# Shaping a nanobody against a DUF1877 protein

A tyrosine on a loop of the target is the landmark of this site: all three binding loops of the starting nanobody meet it. The target is a DUF1877 domain-containing protein from Burkholderiales, and the sequence may represent a single domain.

Target: MGMTASFVALTQETLEALKAAPETAADHFMAQIGGDAEDRVLDIDKAWHGLHFLMTHEAYGGGGPLSLPILGGTAIGDDMGYGAPRYLGAPQVKEAAEALAALPVDELRQRFKPAELEEAYIYPTGIWEDEGDEAFEYLAHWYAQLQLFYAAAAGRGDAMLLAIL

Starting nanobody: DVQLQESGGGSVQAGGSLTLSCTASGLINRILLMGWYRQAPGKERELIATIWGRGYTDYKDSVQGRFIITRDNTGDNTKSTVTLQMNRLKPEDTAVYYCNTASIGDSDKTWGQGTRVTVSS

Modelled complex:
Amino acid sequence: MGMTASFVALTQETLEALKAAPETAADHFMAQIGGDAEDRVLDIDKAWHGLHFLMTHEAYGGGGPLSLPILGGTAIGDDMGYGAPRYLGAPQVKEAAEALAALPVDELRQRFKPAELEEAYIYPTGIWEDEGDEAFEYLAHWYAQLQLFYAAAAGRGDAMLLAIL
Amino acid sequence: DVQLQESGGGSVQAGGSLTLSCTASGLINRILLMGWYRQAPGKERELIATIWGRGYTDYKDSVQGRFIITRDNTGDNTKSTVTLQMNRLKPEDTAVYYCNTASIGDSDKTWGQGTRVTVSS
């Protein structure tokens, strides 16, 4: 019940195969999420919109490397319901991982102003002022997972496939 | 790029109904949500209704229960259409109504001319 963001780390070779047959990207993404490769898959639940906003100060866009990890990338294939899946090449994954490593959670806490998230209509709407610090701790939990996931993917030289489900 | 066209505005008496339509075309596979905004004279533009890809909707309190946003996802990859059914209209609903999208990677919004709704007492 709700919109979640999922990430699949993959080799650059596999990404090139998907780019050559983009209509296969959504099925590949869903197969990986349902498979056994737990260290290559991350689901950050509903935290994606709040985290993206804290990282970039934009609801959906933004510039620089912090715009890459959650809502960045290049669309590939067909719409899965909340847009097409998106990919980052290995150099972009490395760039995203470095940007995440340079942004400690304490800085995100300083950026967290519930009224701003409500004004920007950040999903899930209406919870930010009501839950306050509890909402931030939820975001912080998933932020830590995102940092670790991107660091591991970058260390392997992986590319990334991203989607909101 | 996504191009947007609003239509369906007009004049009605209080208590009446109108249906607005918005058609998005172009690079629509990056659209995460579509929404309706309105701007009354002398006021800021406000988001009043949104619909996310799979039909998740959210409404401003002032229109909850009176307005219904729907999205037609049965068309081809070249167009997406969103409607706003406005029921039990009140004079304070008088405004220019705009649609817009939020697309992945999009930082700036470009607004069209909108469609005017006038509700008489």

Numbering is sequential along each chain, without an antibody scheme, making that tyrosine Y60. All structures and outcomes are computed, not measured. Each step applies substitutions to the template, the best design so far, and is compared with it.

## Step 1: G105->S

What happens when CDR3 takes G105->S?

Result: Predicted affinity is lower. Binder G105 forms a backbone hydrogen bond with target Y60, whereas the serine variant has no reliable pose. Glycine may allow a backbone shape or close approach that a side chain hinders. The template stays.

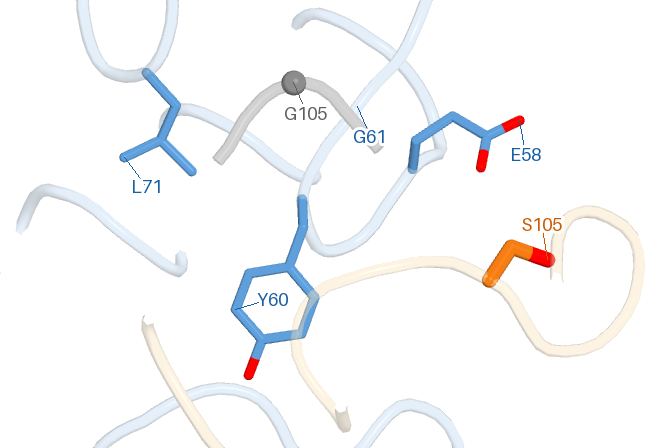
G105->S near target E58, Y60 and G61, with old side chains gray, new ones orange and target residues blue. Throughout, dashed lines are the polar contacts of just the one model drawn; the text follows the consensus of the predictions, so the two can differ.

## Step 2: D58->L

How does D58->L in CDR2 fare?

Result: It ranks worse and is dropped. Binder D58 hydrogen-bonds to target T125, which a leucine side chain cannot do. A purely hydrophobic group may suit this spot poorly, though the variant's placement is too uncertain to tell.

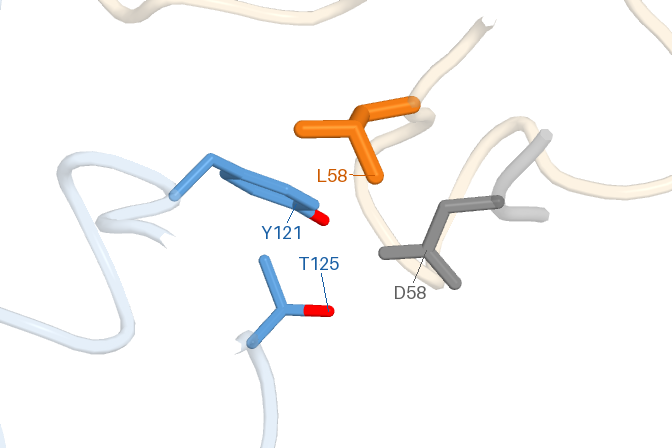
D58->L with target Y121 and T125.

## Step 3: R54->T/Y56->I/A102->V/S103->W

What comes of R54->T/Y56->I/A102->V/S103->W, spanning CDR2 and CDR3?

Result: The combination ranks worse, so the template holds. Binder R54 hydrogen-bonds to the backbone of target M80 and lies against G81 and Y82. Binder Y56 rests on target Y123, while A102 meets Y60 and S103 grazes it. Shorter CDR2 side chains might lose reach and bulkier CDR3 ones might crowd Y60, but no dependable pose emerges and no substitution is isolated.

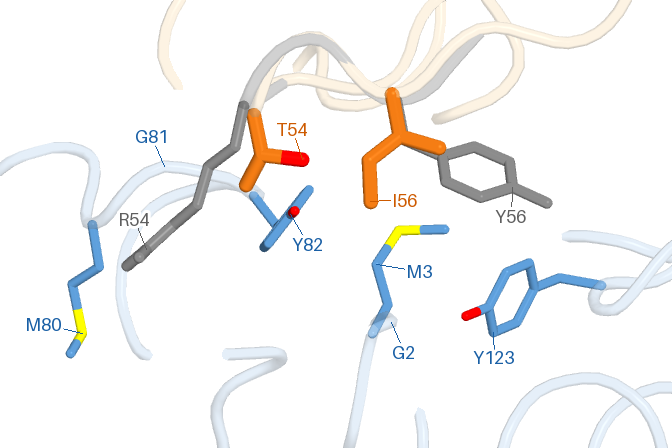
R54->T/Y56->I with target M80, G81, Y82 and Y123.

## Step 4: G105->H

How does CDR3 respond to G105->H?

Result: Predicted affinity is lower, and G105 stays. The backbone bond to target Y60 gives way to an unresolved pose. Both small serine and larger histidine fare poorly, suggesting that having any side chain here is the difficulty.

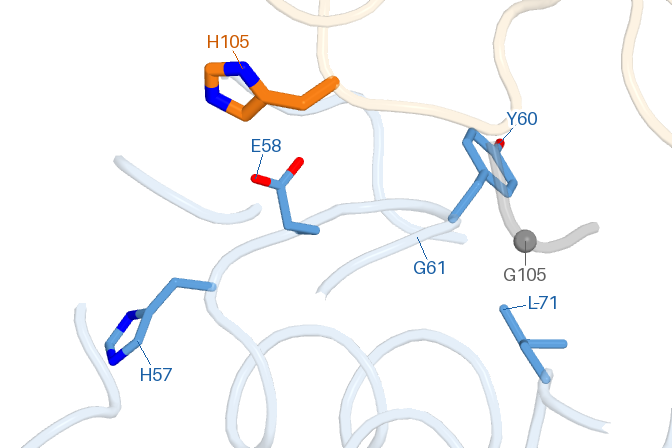
G105->H with target E58, Y60 and G61.

## Step 5: L33->I/W52->S/R54->T/D58->T

What do L33->I/W52->S/R54->T/D58->T do in CDR1 and CDR2?

Result: This set ranks worse and is discarded, with no convincing pose. In the template, binder L33 only brushes target Y60, but W52 spreads across M3, W48, Y60, Y82 and Y123. Serine cannot cover that largely aromatic surface, a plausible cost. However, the residues that bond to target M80 and T125 change too, so the cause remains open.

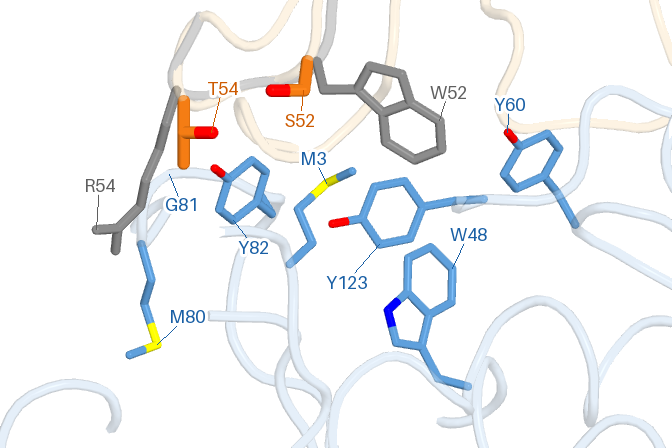
W52->S/R54->T with target M3, W48, Y60, Y82 and Y123.

## Step 6: Y56->W

What is the effect of Y56->W in CDR2?

Result: Predicted affinity is lower, leaving the template unchanged. Binder Y56 lies against target Y123, while the tryptophan variant cannot be placed with confidence. The larger ring system may be hard to accommodate.

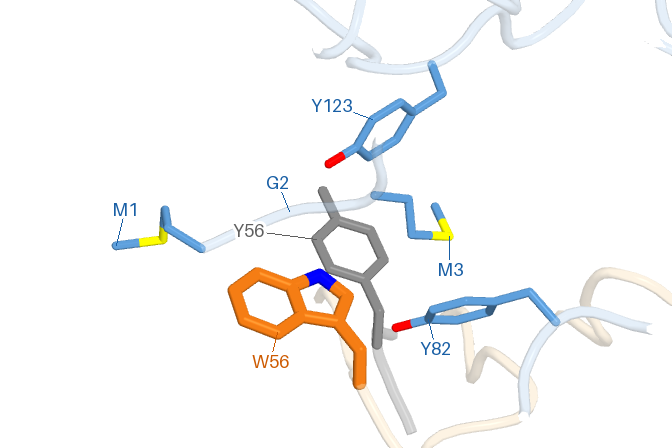
Y56->W with target M3, Y82 and Y123.

## Step 7: S107->Y

Where does S107->Y in CDR3 rank?

Result: It ranks worse, so serine remains. Binder S107 hydrogen-bonds to the backbone of target G62. Tyrosine also has a hydroxyl, but holds it much farther out, probably too far for the same bond. The variant's pose is uncertain.

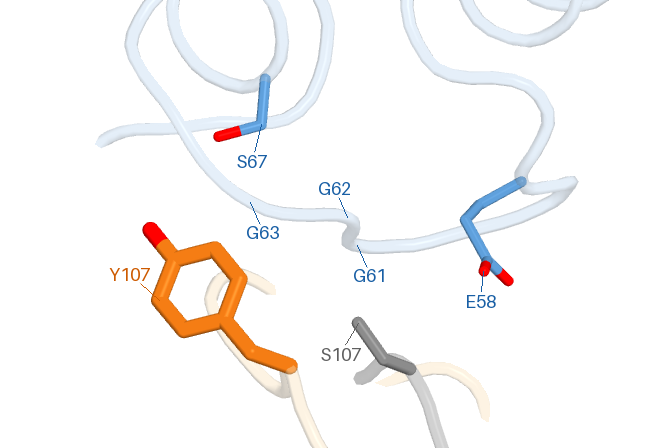
S107->Y with target E58, G61 and G62.

## Step 8: R30->L

How does R30->L in CDR1 turn out?

Result: Predicted affinity is lower, and the substitution is set aside. Binder R30 makes only glancing contact with target A75, and the leucine variant has no settled pose. So faint a contact does not explain the outcome.

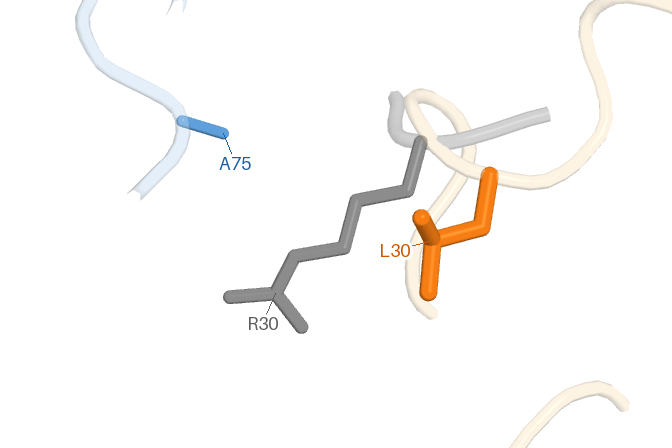
R30->L with target A75.

## Step 9: L32->K/G53->Q/A102->V/I104->F

What follows from L32->K/G53->Q/A102->V/I104->F across all three loops?

Result: The variant ranks worse and is not kept. Binder L32 nestles among target W48, Y60, Y82 and I164, where lysine's charge would probably be unwelcome. The other substitutions add bulk: binder G53 skims target G81 and Y82, A102 meets Y60, and I104 rests on L71 and R86. Lacking a reliable pose or separate tests, these effects cannot be untangled.

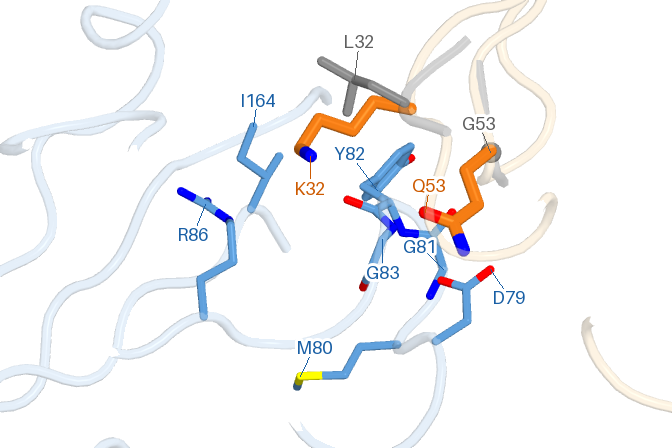
L32->K/G53->Q with target G81, Y82 and I164.

## Step 10: R30->M

What happens when CDR1 takes R30->M?

Result: Predicted affinity is higher, and this becomes the template. Binder M30 settles against target A75, which arginine hardly reached. Since leucine ranked worse, hydrophobicity alone seems insufficient, and methionine's flexible, unbranched chain may be what fits. Elsewhere, binder R54 gains a backbone bond with target G81, while W52 loses contact with Y123 and D106 loses its backbone bond with G61.

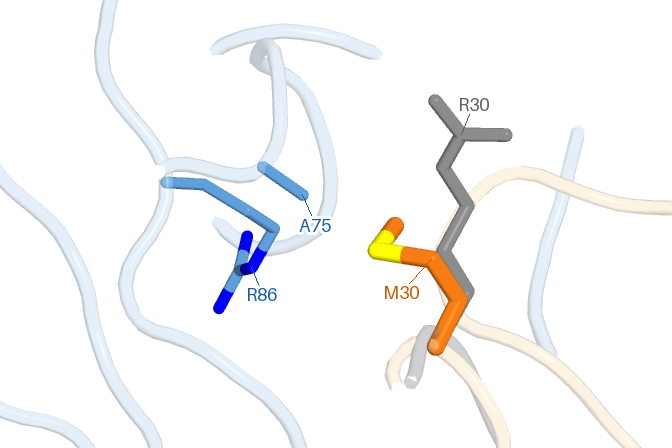
R30->M with target A75 and R86.

## Step 11: T50->F

How does T50->F in CDR2 fare?

Result: It ranks far better and is carried forward. Binder T50 had no consistent contact, whereas F50 presses against target Y121, plausibly filling a gap with ring-to-ring packing. Binder M30 also reaches target A84, S107 gains a hydrogen bond to E58, and W52 trades Y82 for T125.

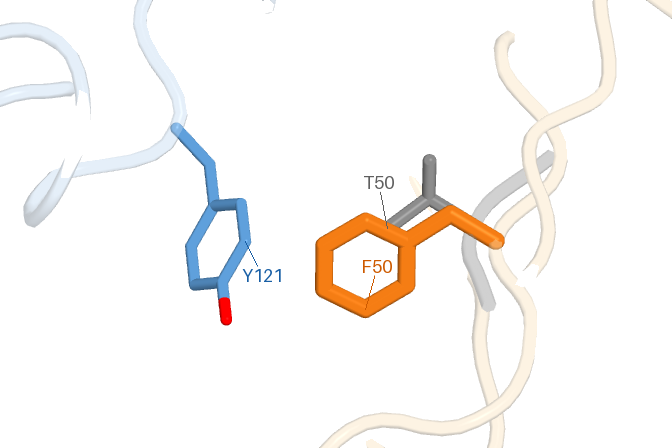
T50->F with target Y121.

## Step 12: F50->T/T57->P/D58->R/S103->V

What comes of F50->T/T57->P/D58->R/S103->V in CDR2 and CDR3?

Result: Predicted affinity is higher, and the whole set enters the template. The restored binder T50 now both touches and hydrogen-bonds to target Y121. Binder R58 gives up aspartate's bond to target T125 and merely grazes Y121. Binder position 57 still has no lasting contact, and V103, like serine, only skims target Y60.

Binder L33 and W52 also close on target Y121, and W52 reaches H49. Lost are the contacts of binder M30 with target A84 and W52 with T125, and the backbone bond from R54 to G81. The interface seems to regroup around Y121, though no single substitution can be credited.

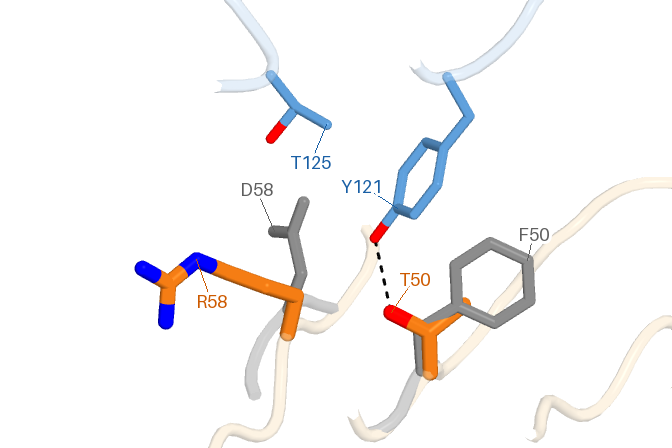
F50->T/D58->R with target Y121 and T125.

## Step 13: Y56->D

What is the effect of Y56->D in CDR2?

Result: Predicted affinity is essentially unchanged, and the template keeps Y56. That tyrosine lies against target M3 and Y123, while aspartate only brushes M3 and Y82. The ring's packing appears dispensable in this template, even though enlarging it earlier ranked worse.

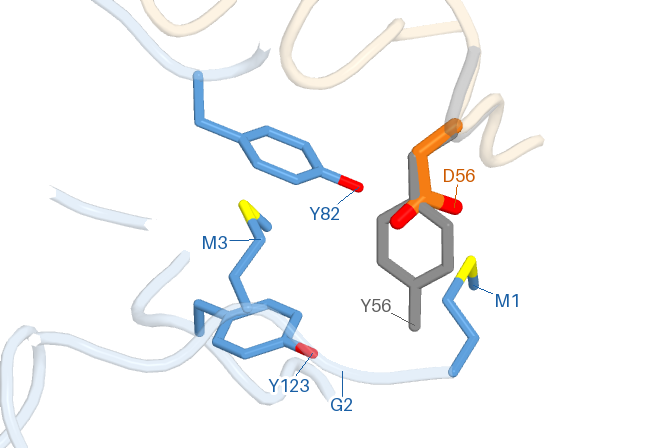
Y56->D with target M3, Y82 and Y123.

## Step 14: N29->H

How does CDR1 respond to N29->H?

Result: It ranks far worse, so asparagine stays. Binder N29 hydrogen-bonds to the backbone of target G77 and sits against A84, with which it shares a backbone bond. Histidine's ring may be unable to reproduce the compact amide's geometry, and the variant has no trustworthy pose.

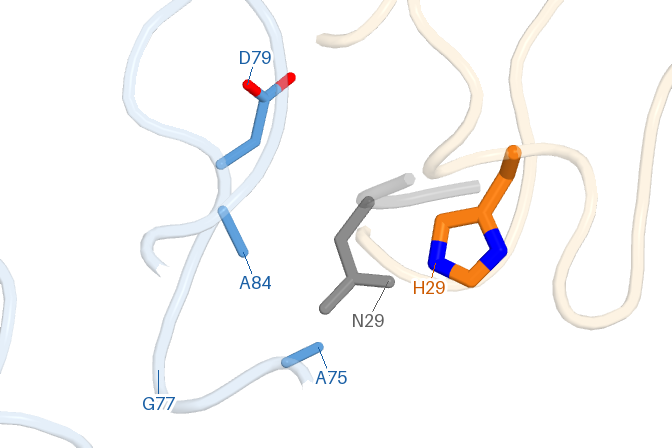
N29->H with target G77, D79 and A84.

## Step 15: L32->M/L33->I/Y56->E/R58->A

What do L32->M/L33->I/Y56->E/R58->A do in CDR1 and CDR2?

Result: Predicted affinity is far lower, and the template stands. Binder M32 keeps leucine's contacts with target W48, Y60, Y82 and I164, and I33 still meets Y121. Binder E56 loses target M3 and Y123 and only grazes Y82, while A58, like arginine, skims Y121. Binder R54 even gains a backbone bond with target G81 and packing against G81 and Y82. These contacts do not explain the drop, especially as Y56->D was tolerated.

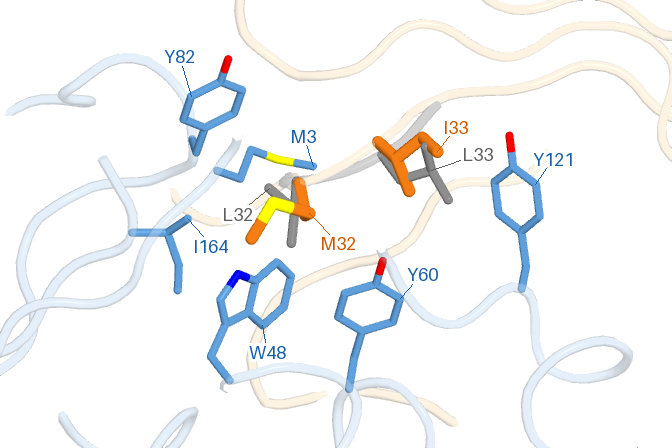
L32->M/L33->I with target W48, Y60, Y82, Y121 and I164.

## The final design

The best design comes from step 12 and carries R30->M/T57->P/D58->R/S103->V relative to the start. It ranks far better than the starting nanobody, and its interface is predicted with confidence.

Final nanobody: DVQLQESGGGSVQAGGSLTLSCTASGLINMILLMGWYRQAPGKERELIATIWGRGYPRYKDSVQGRFIITRDNTGDNTKSTVTLQMNRLKPEDTAVYYCNTAVIGDSDKTWGQGTRVTVSS

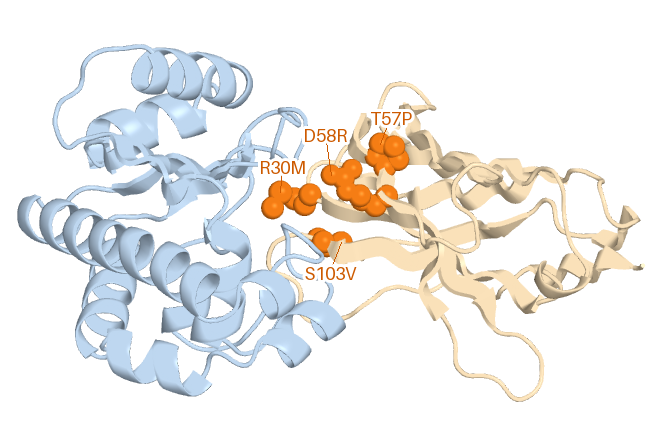
The final complex, with the target pale blue, the binder pale orange and side chains that differ from the start as orange spheres.

## What this target wants

The predictions favor hydrophobic cover around target Y60, supplied by binder L32, W52 and A102, with I104 nearby on target L71 and R86. These binder positions changed only in combinations, so their individual needs are inferred.

They also favor engaging target Y121 from binder position 50, through either phenylalanine or a threonine that hydrogen-bonds in the final context, supported by L33, framework L47 and W52. Flexible methionine suits binder position 30, beside target A75.

Along the target's loops, the preference is for compact residues that form hydrogen bonds: binder N29 at target G77 and A84, G105 at Y60, and S107 at E58 and G62. The predictions argue against side chains at binder position 105, rings at 29 or 107, tryptophan at 56, and leucine at 30 or 58.